Scientist: The target is a transcription factor zinc-finger domain-containing protein from Halarchaeum: MRATTVECPRCEATHEFFLQDEERHLRQCPDCDGWFVFAETRTGVERTALDDPATCPVADCEERVDADDLPAHIVATHDGALD

The starting antibody Fv, numbered sequentially along each chain, is: VH: DVQLQESGPSLVKPSQTLSLTCSVTGDEIEDEWWSWIRKFPGNRLEYMGYVDPDGKANYNPSLKSRISITRDTSKNQYYLDLNSVTTEDTATYYCANLGGDYWGQGTLVTVSA VL: DIVLTQSPATLSVTPGNSVSLSCRASQSVYNYLHWYQQKSHESPRLLIKYASERVSGIPSRFRGRGRGTRFRLSINSVETEDFGMYFCQQVTVMPPTFGGGTKLEIK

Predicted starting complex, target first:
Amino acid sequence: MRATTVECPRCEATHEFFLQDEERHLRQCPDCDGWFVFAETRTGVERTALDDPATCPVADCEERVDADDLPAHIVATHDGALD
Amino acid sequence: DVQLQESGPSLVKPSQTLSLTCSVTGDEIEDEWWSWIRKFPGNRLEYMGYVDPDGKANYNPSLKSRISITRDTSKNQYYLDLNSVTTEDTATYYCANLGGDYWGQGTLVTVSA
Amino acid sequence: DIVLTQSPATLSVTPGNSVSLSCRASQSVYNYLHWYQQKSHESPRLLIKYASERVSGIPSRFRGRGRGTRFRLSINSVETEDFGMYFCQQVTVMPPTFGGGTKLEIK
Repeated sequence: MRATTVECPRCEATHEFFLQDEERHLRQCPDCDGWFVFAETRTGVERTALDDPATCPVADCEERVDADDLPAHIVATHDGALD
Repeated sequence: DVQLQESGPSLVKPSQTLSLTCSVTGDEIEDEWWSWIRKFPGNRLEYMGYVDPDGKANYNPSLKSRISITRDTSKNQYYLDLNSVTTEDTATYYCANLGGDYWGQGTLVTVSA
Repeated sequence: DIVLTQSPATLSVTPGNSVSLSCRASQSVYNYLHWYQQKSHESPRLLIKYASERVSGIPSRFRGRGRGTRFRLSINSVETEDFGMYFCQQVTVMPPTFGGGTKLEIK
């Protein structure tokens, strides 16, 4: 586990996020509730506001994800099942 | 085997600074995040903050004006300073890595006049 | 801060029976939830990381499930060594907060 400082792309508030081994992270800003995606790069942190995250359709999950990542989320988290 | 050991006073007077040392053996502290956590009477755990691999610290906002976490890589130690303590700071203090895989045994610090 | 509510506060069980402990978050923590065991006079012991990943050396009777805001720790066929406190911790953003704990005690 590691931690990094990320500035919200909407309200510019800074936050300390804790990270697993994933390269892209979808988070909700604790201050403005806006969604954004960020990734660590060799030169810093790239971040992009996300206006409309998808909701996982798997029962009892309902996690918010970047729409482009929804198939990978379902495979990794739900073993490919749409129960 | 990575081992962590807290050391410092067990009794501190109100308004003083509580100072603790965590000694780490079996790994080098340079490339890891190192934390302080405390457990109050009544089983309430509070995360206090960490020091990162660049030697920069980040704190629980509830403590930000009173807390300092630093490290000395040459001694393989990191430190907690908590200023202006009150009886409400009486707790068992633990050092741990950020991931929670390694914990010290904990040290009880009592704040009493 | 993200609030974690653990229930029940105390759970009495006869060894050999199975139990389920609940942890609920005030907002989504995704799978960024850890479970710890703490016995009397010991340090916390990490059991489960990232909601469901059992730590090396932890017996298979411990099982974590959940994501988002609702999490459970199951212990199948409770053994006498399992009695003690259990805490969940969210690890999404500073401060990584803990639940109030569930005490598992012999019935």

Colleague: Every structure and effect described here comes from computational prediction rather than measurement.

Scientist: With H: and L: marking the antibody's heavy and light chains, and target residues unprefixed, what does L:Y32->I/L:V91->R do?

Colleague: It gives a large predicted loss. L:Y32 originally rests against L19 and Q20 and hydrogen-bonds to the Q20 backbone, while L:V91 touches M1. A long, charged arginine may fit poorly there, but the candidate has no reliable pose to confirm that. The start remains the running best.

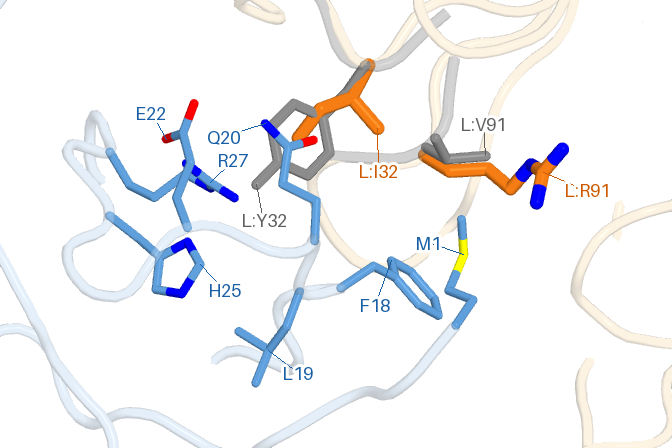
L:Y32->I/L:V91->R near M1, L19 and Q20, with old side chains gray, new ones orange and target residues blue. These views use one predicted model apiece and draw its polar contacts as dashes; the description keeps to bonds found in a majority of the models.

Scientist: What about H:W33->E/L:Y32->T/L:V93->N/L:P96->S?

Colleague: That is expected to hurt badly and is dropped. Polar side chains replace H:W33 against R2, L:Y32 against L19 and Q20, L:V93 against F17 and P30, and L:P96 against F18. Losing so much nonpolar surface is a plausible cause, though the new arrangement is too uncertain to read.

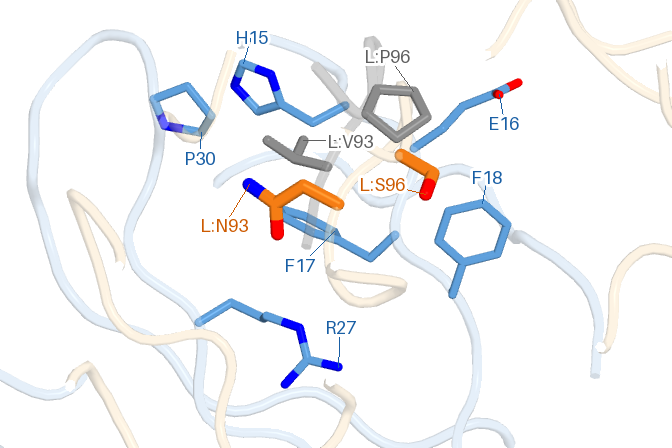
L:V93->N/L:P96->S beside F17, F18 and P30.

Scientist: And H:W33->Y/L:N31->K?

Colleague: A large predicted gain makes this the running best. Tryptophan lay against R2; tyrosine also reaches A3 and hydrogen-bonds to its backbone. L:N31 only grazed Q20, whereas the longer, positive lysine hydrogen-bonds to it and forms a salt bridge with E22. Either mutation, or both, could be responsible.

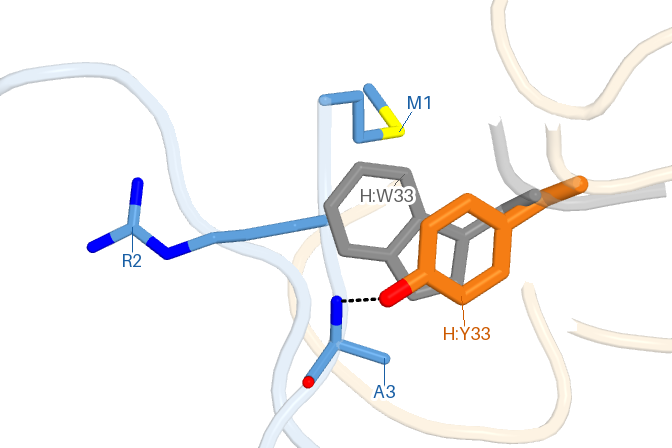
H:W33->Y beside M1, R2 and A3.

Scientist: How does H:N58->K/H:L98->M/L:T92->G/L:M94->L fare?

Colleague: It is predicted to be neutral and is not kept. H:K58 adds a salt bridge to the existing E16 contact, and H:M98 meets M1 and F18 as leucine did. L:G92 and L:L94 retain backbone-to-backbone hydrogen bonds with F18 and E16, respectively, which need no side-chain atoms. The added charge pair brings no evident net benefit.

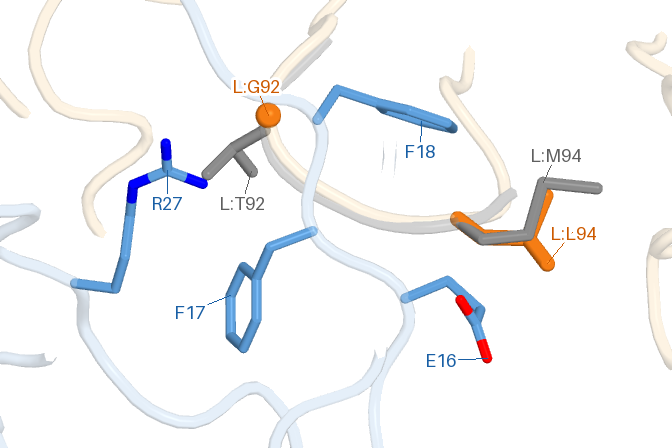
L:T92->G/L:M94->L near E16, F18 and R27.

Scientist: What comes of L:Y32->F/L:T92->S?

Colleague: The pair is predicted to be harmless, leaving the running best unchanged. Without tyrosine's hydroxyl, L:F32 loses the hydrogen bond to E22, but its ring stays against R27 and meets L19. Serine preserves threonine's bonds to F18 and R27. The tyrosine hydroxyl appears dispensable.

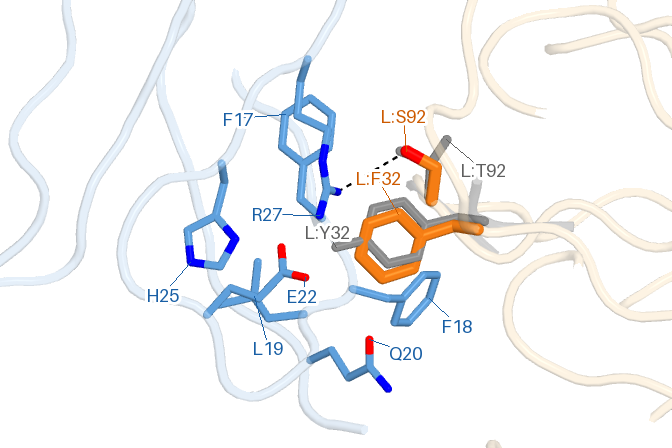
L:Y32->F/L:T92->S among F18, L19, E22 and R27.

Scientist: Suppose the candidate is L:Q27->N/L:Y32->F.

Colleague: There is no predicted gain or loss, so it is set aside. The shorter amide at L:27 leaves P30 for Q28 and hydrogen-bonds to D33. Phenylalanine again gives up the E22 bond and keeps R27, this time also touching Q20.

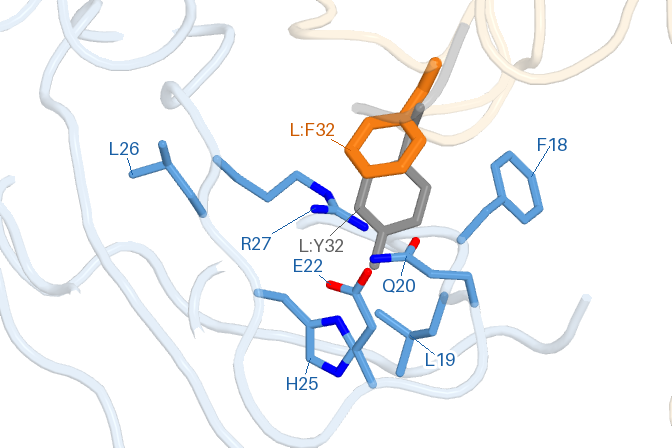
L:Y32->F near Q20, E22 and R27.

Scientist: What does H:Y33->N/H:L98->V do?

Colleague: It is predicted to be deleterious and is discarded. Asparagine trades tyrosine's contacts with R2 and A3 for a hydrogen bond to the M1 backbone. Valine only brushes M1, where leucine reached M1 and F18. The pose shifts and L:K31 loses Q20 and E22, suggesting that these heavy-chain positions also influence how the light chain sits.

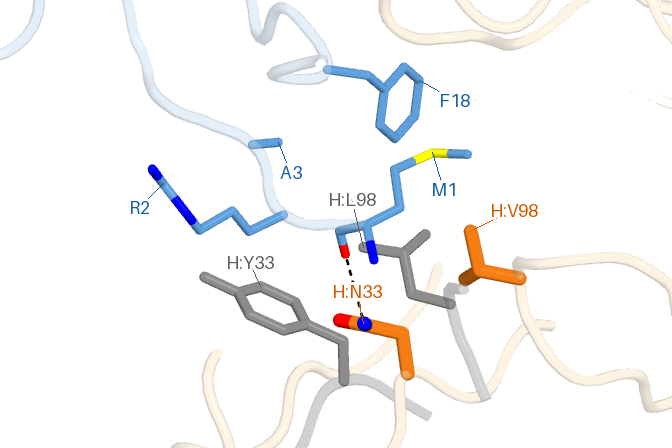
H:Y33->N/H:L98->V beside M1, R2, A3 and F18.

Scientist: How about H:Y33->V/H:L98->V/L:T92->V/L:M94->R?

Colleague: A large predicted loss rules it out. The mutations remove the ring against R2 and A3, shorten the leucine at M1 and F18, delete the hydroxyl bonded to R27, and put a charge where methionine touched F18. With no dependable pose, their effects cannot be traced.

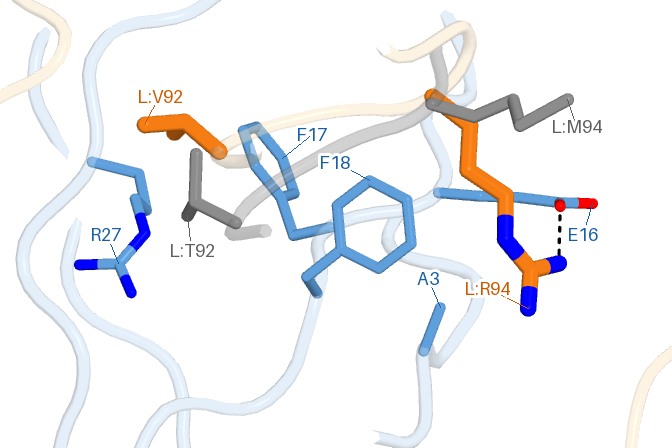
L:T92->V/L:M94->R near E16, F18 and R27.

Scientist: And H:Y33->G/H:Y50->L?

Colleague: This is expected to hurt, so the running best stands. Glycine makes no consistent target contact, forfeiting R2 and A3, while leucine at H:50 still meets F18. Elsewhere, H:L98 loses F18 and H:N58 loses E16. The missing H:33 ring is the likelier cause, although this pair does not isolate it.

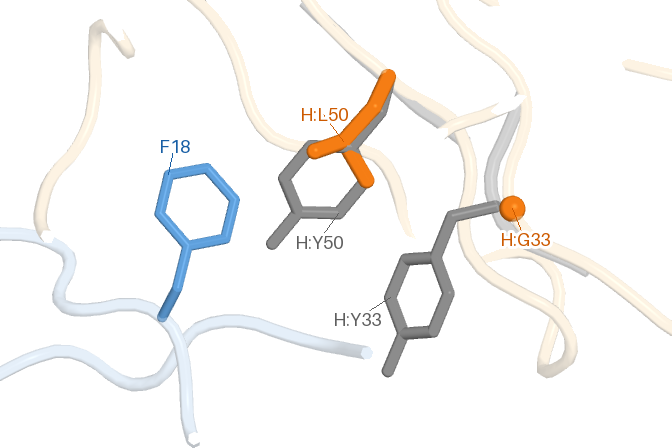
H:Y33->G/H:Y50->L near F18, with the old binder laid onto the new pose.

Scientist: What happens with L:Q27->N/L:T92->S?

Colleague: It is predicted to be beneficial and becomes the running best. L:N27 again exchanges P30 for Q28 and a hydrogen bond to D33. L:S92 keeps the backbone pairing with F18 and now bonds to R27 through its own backbone, while H:Y50 gains a bond to E16. Each mutation was neutral alongside L:Y32->F, and the contacts do not clearly explain the difference.

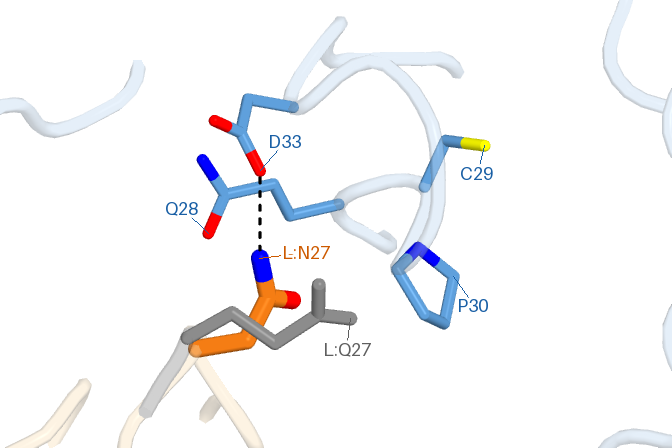
L:Q27->N beside Q28, P30 and D33.

Scientist: What of H:L98->A/L:Y30->I/L:Y32->F/L:P96->L?

Colleague: These are expected to help, and all are carried forward. At L:30, tyrosine touched L26 and D69; isoleucine lies against L26 and W35, a better nonpolar match. L:F32 sheds hydrogen bonds to E22 and R27 but rests against Q20 and R27. H:A98 gives up M1, yet it and L:L96 retain F18, which H:Y33 now reaches too. Improved hydrophobic fit may explain the gain, though no single mutation can claim it.

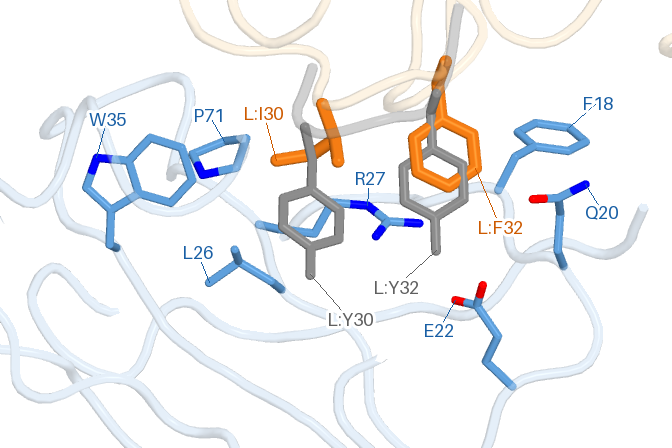
L:Y30->I/L:Y32->F among Q20, L26, R27 and W35.

Scientist: How does L:S28->K/L:Y50->N turn out?

Colleague: It is predicted to be very harmful and is rejected. Lysine gains a salt bridge with D33 but loses serine's W35 contact and backbone hydrogen bond to Q28. At L:50, a hydrogen bond to Q20 replaces ring packing. The binder shifts, and H:Y33 loses A3 and F18. Apparently the new polar contacts cannot offset that rearrangement.

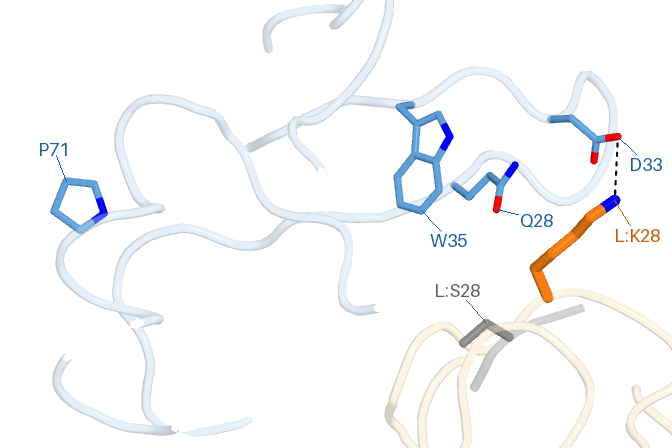
L:S28->K near Q28, D33 and W35.

Scientist: And H:Y33->F/L:F32->P?

Colleague: The predicted effect is neutral, so the running best stays. H:F33 cannot hydrogen-bond to the A3 backbone, but it keeps R2, A3 and F18 and adds M1, suggesting that the ring matters more than the hydroxyl. Proline leaves R27 and only skims Q20, while L:K31 loses its bonds to Q20 and E22. A new backbone bond between L:G66 and A76 may partly compensate.

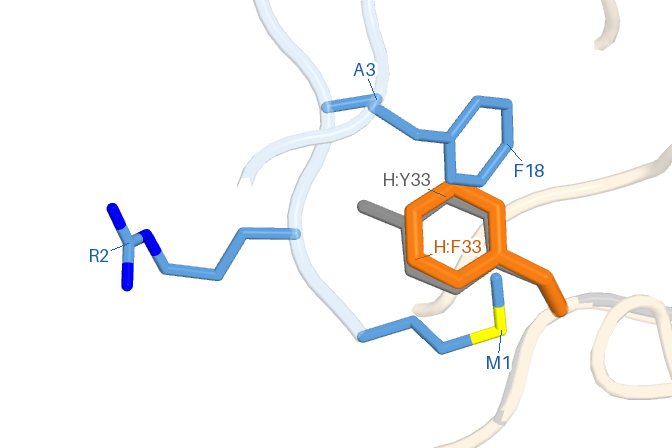
H:Y33->F beside M1, R2, A3 and F18, with the old binder laid onto the new pose.

Scientist: What does H:Y33->S/L:I30->V/L:S92->T/L:V93->A give?

Colleague: A large predicted loss, and it is not retained. H:S33 bonds to the M1 backbone instead of covering R2, A3 and F18. L:V30 swaps L26 for P71, and L:T92 lacks serine's bond to R27. Alanine at L:93 keeps F17 but no longer reaches H15 or P30. The smaller side chains probably leave too much surface uncovered.

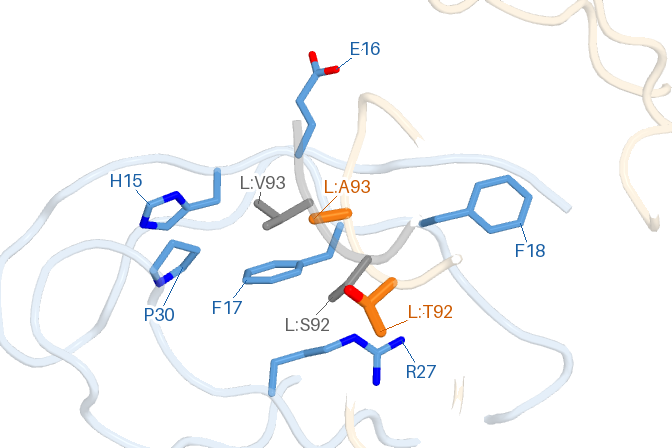
L:S92->T/L:V93->A near H15, F17, R27 and P30.

Scientist: What about L:S92->T/L:V93->T?

Colleague: That is predicted to be strongly deleterious and is dropped. L:T92 keeps the bonds to F18 and R27. L:T93 retains F17 and bonds to the E16 backbone, but loses H15 and P30. Since earlier running bests carried L:T92, suspicion falls on L:93, where threonine matches valine's shape but brings a hydroxyl to a largely nonpolar patch.

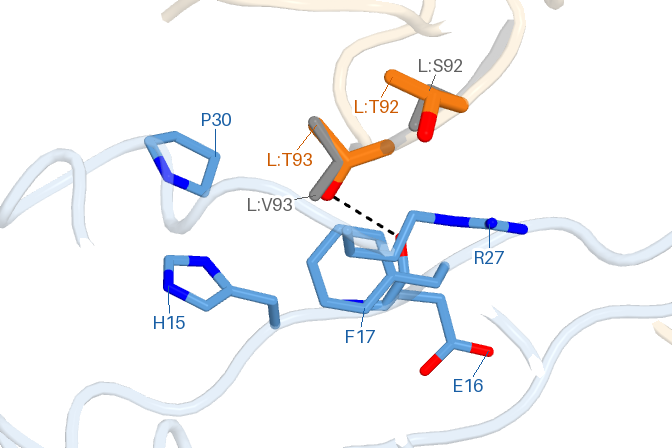
L:S92->T/L:V93->T beside H15, E16, F17, R27 and P30.

Scientist: How does H:Y50->R/L:Y50->V fare?

Colleague: It is expected to hurt severely and is not adopted. H:R50 turns the E16 hydrogen bond into a salt bridge and still touches F18, while L:V50 scarcely reaches Q20, where tyrosine rested. H:Y33 also loses A3 and F18. One or both of the replaced rings may help position the binder.

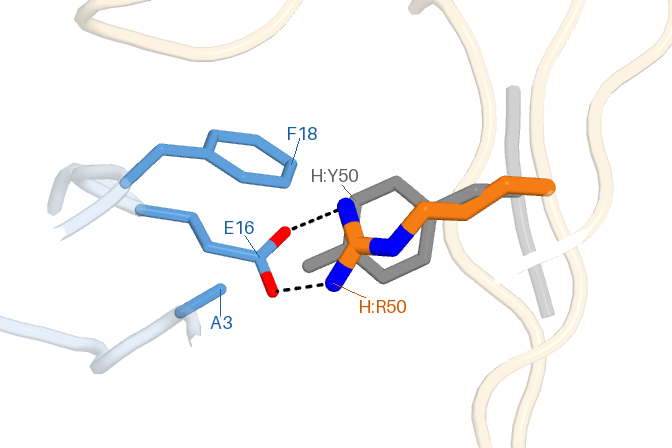
H:Y50->R near A3, E16 and F18.

Scientist: Which design is best overall?

Colleague: The one carrying H:W33->Y/H:L98->A/L:Q27->N/L:Y30->I/L:N31->K/L:Y32->F/L:T92->S/L:P96->L, a large predicted gain over the start with a confidently modelled interface. Its sequence is: VH: DVQLQESGPSLVKPSQTLSLTCSVTGDEIEDEYWSWIRKFPGNRLEYMGYVDPDGKANYNPSLKSRISITRDTSKNQYYLDLNSVTTEDTATYYCANAGGDYWGQGTLVTVSA VL: DIVLTQSPATLSVTPGNSVSLSCRASNSVIKFLHWYQQKSHESPRLLIKYASERVSGIPSRFRGRGRGTRFRLSINSVETEDFGMYFCQQVSVMPLTFGGGTKLEIK

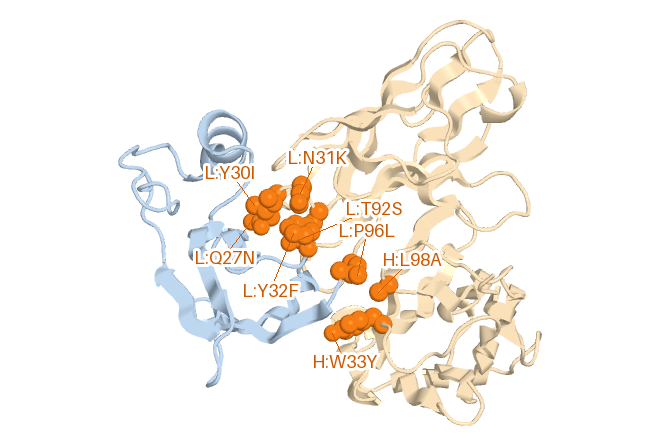
The whole final complex, with the target pale blue, the binder pale orange and side chains differing from the start as orange spheres.

Scientist: So what does this target want from a binder?

Colleague: The predictions favor backbone pairing surrounded by nonpolar contact. L:S92 and L:M94 bond to the strand at F18 and E16, while H:Y33, H:Y50, H:A98, L:M94 and L:L96 gather around F18. They favor tyrosine or phenylalanine at H:33 over R2 and A3, valine at L:93 against H15, F17 and P30, and isoleucine at L:30 against L26 and W35. The preferred polar partners are L:N27 for Q28 and D33, L:K31 for Q20 and E22, and L:S92 for R27. L:32 appears more tolerant.

They disfavor small or nonaromatic residues at H:33, smaller or polar ones at L:93, and replacing either chain's Y50, although all this evidence comes from combined mutations. An added salt bridge is not expected to help if the surrounding packing is lost.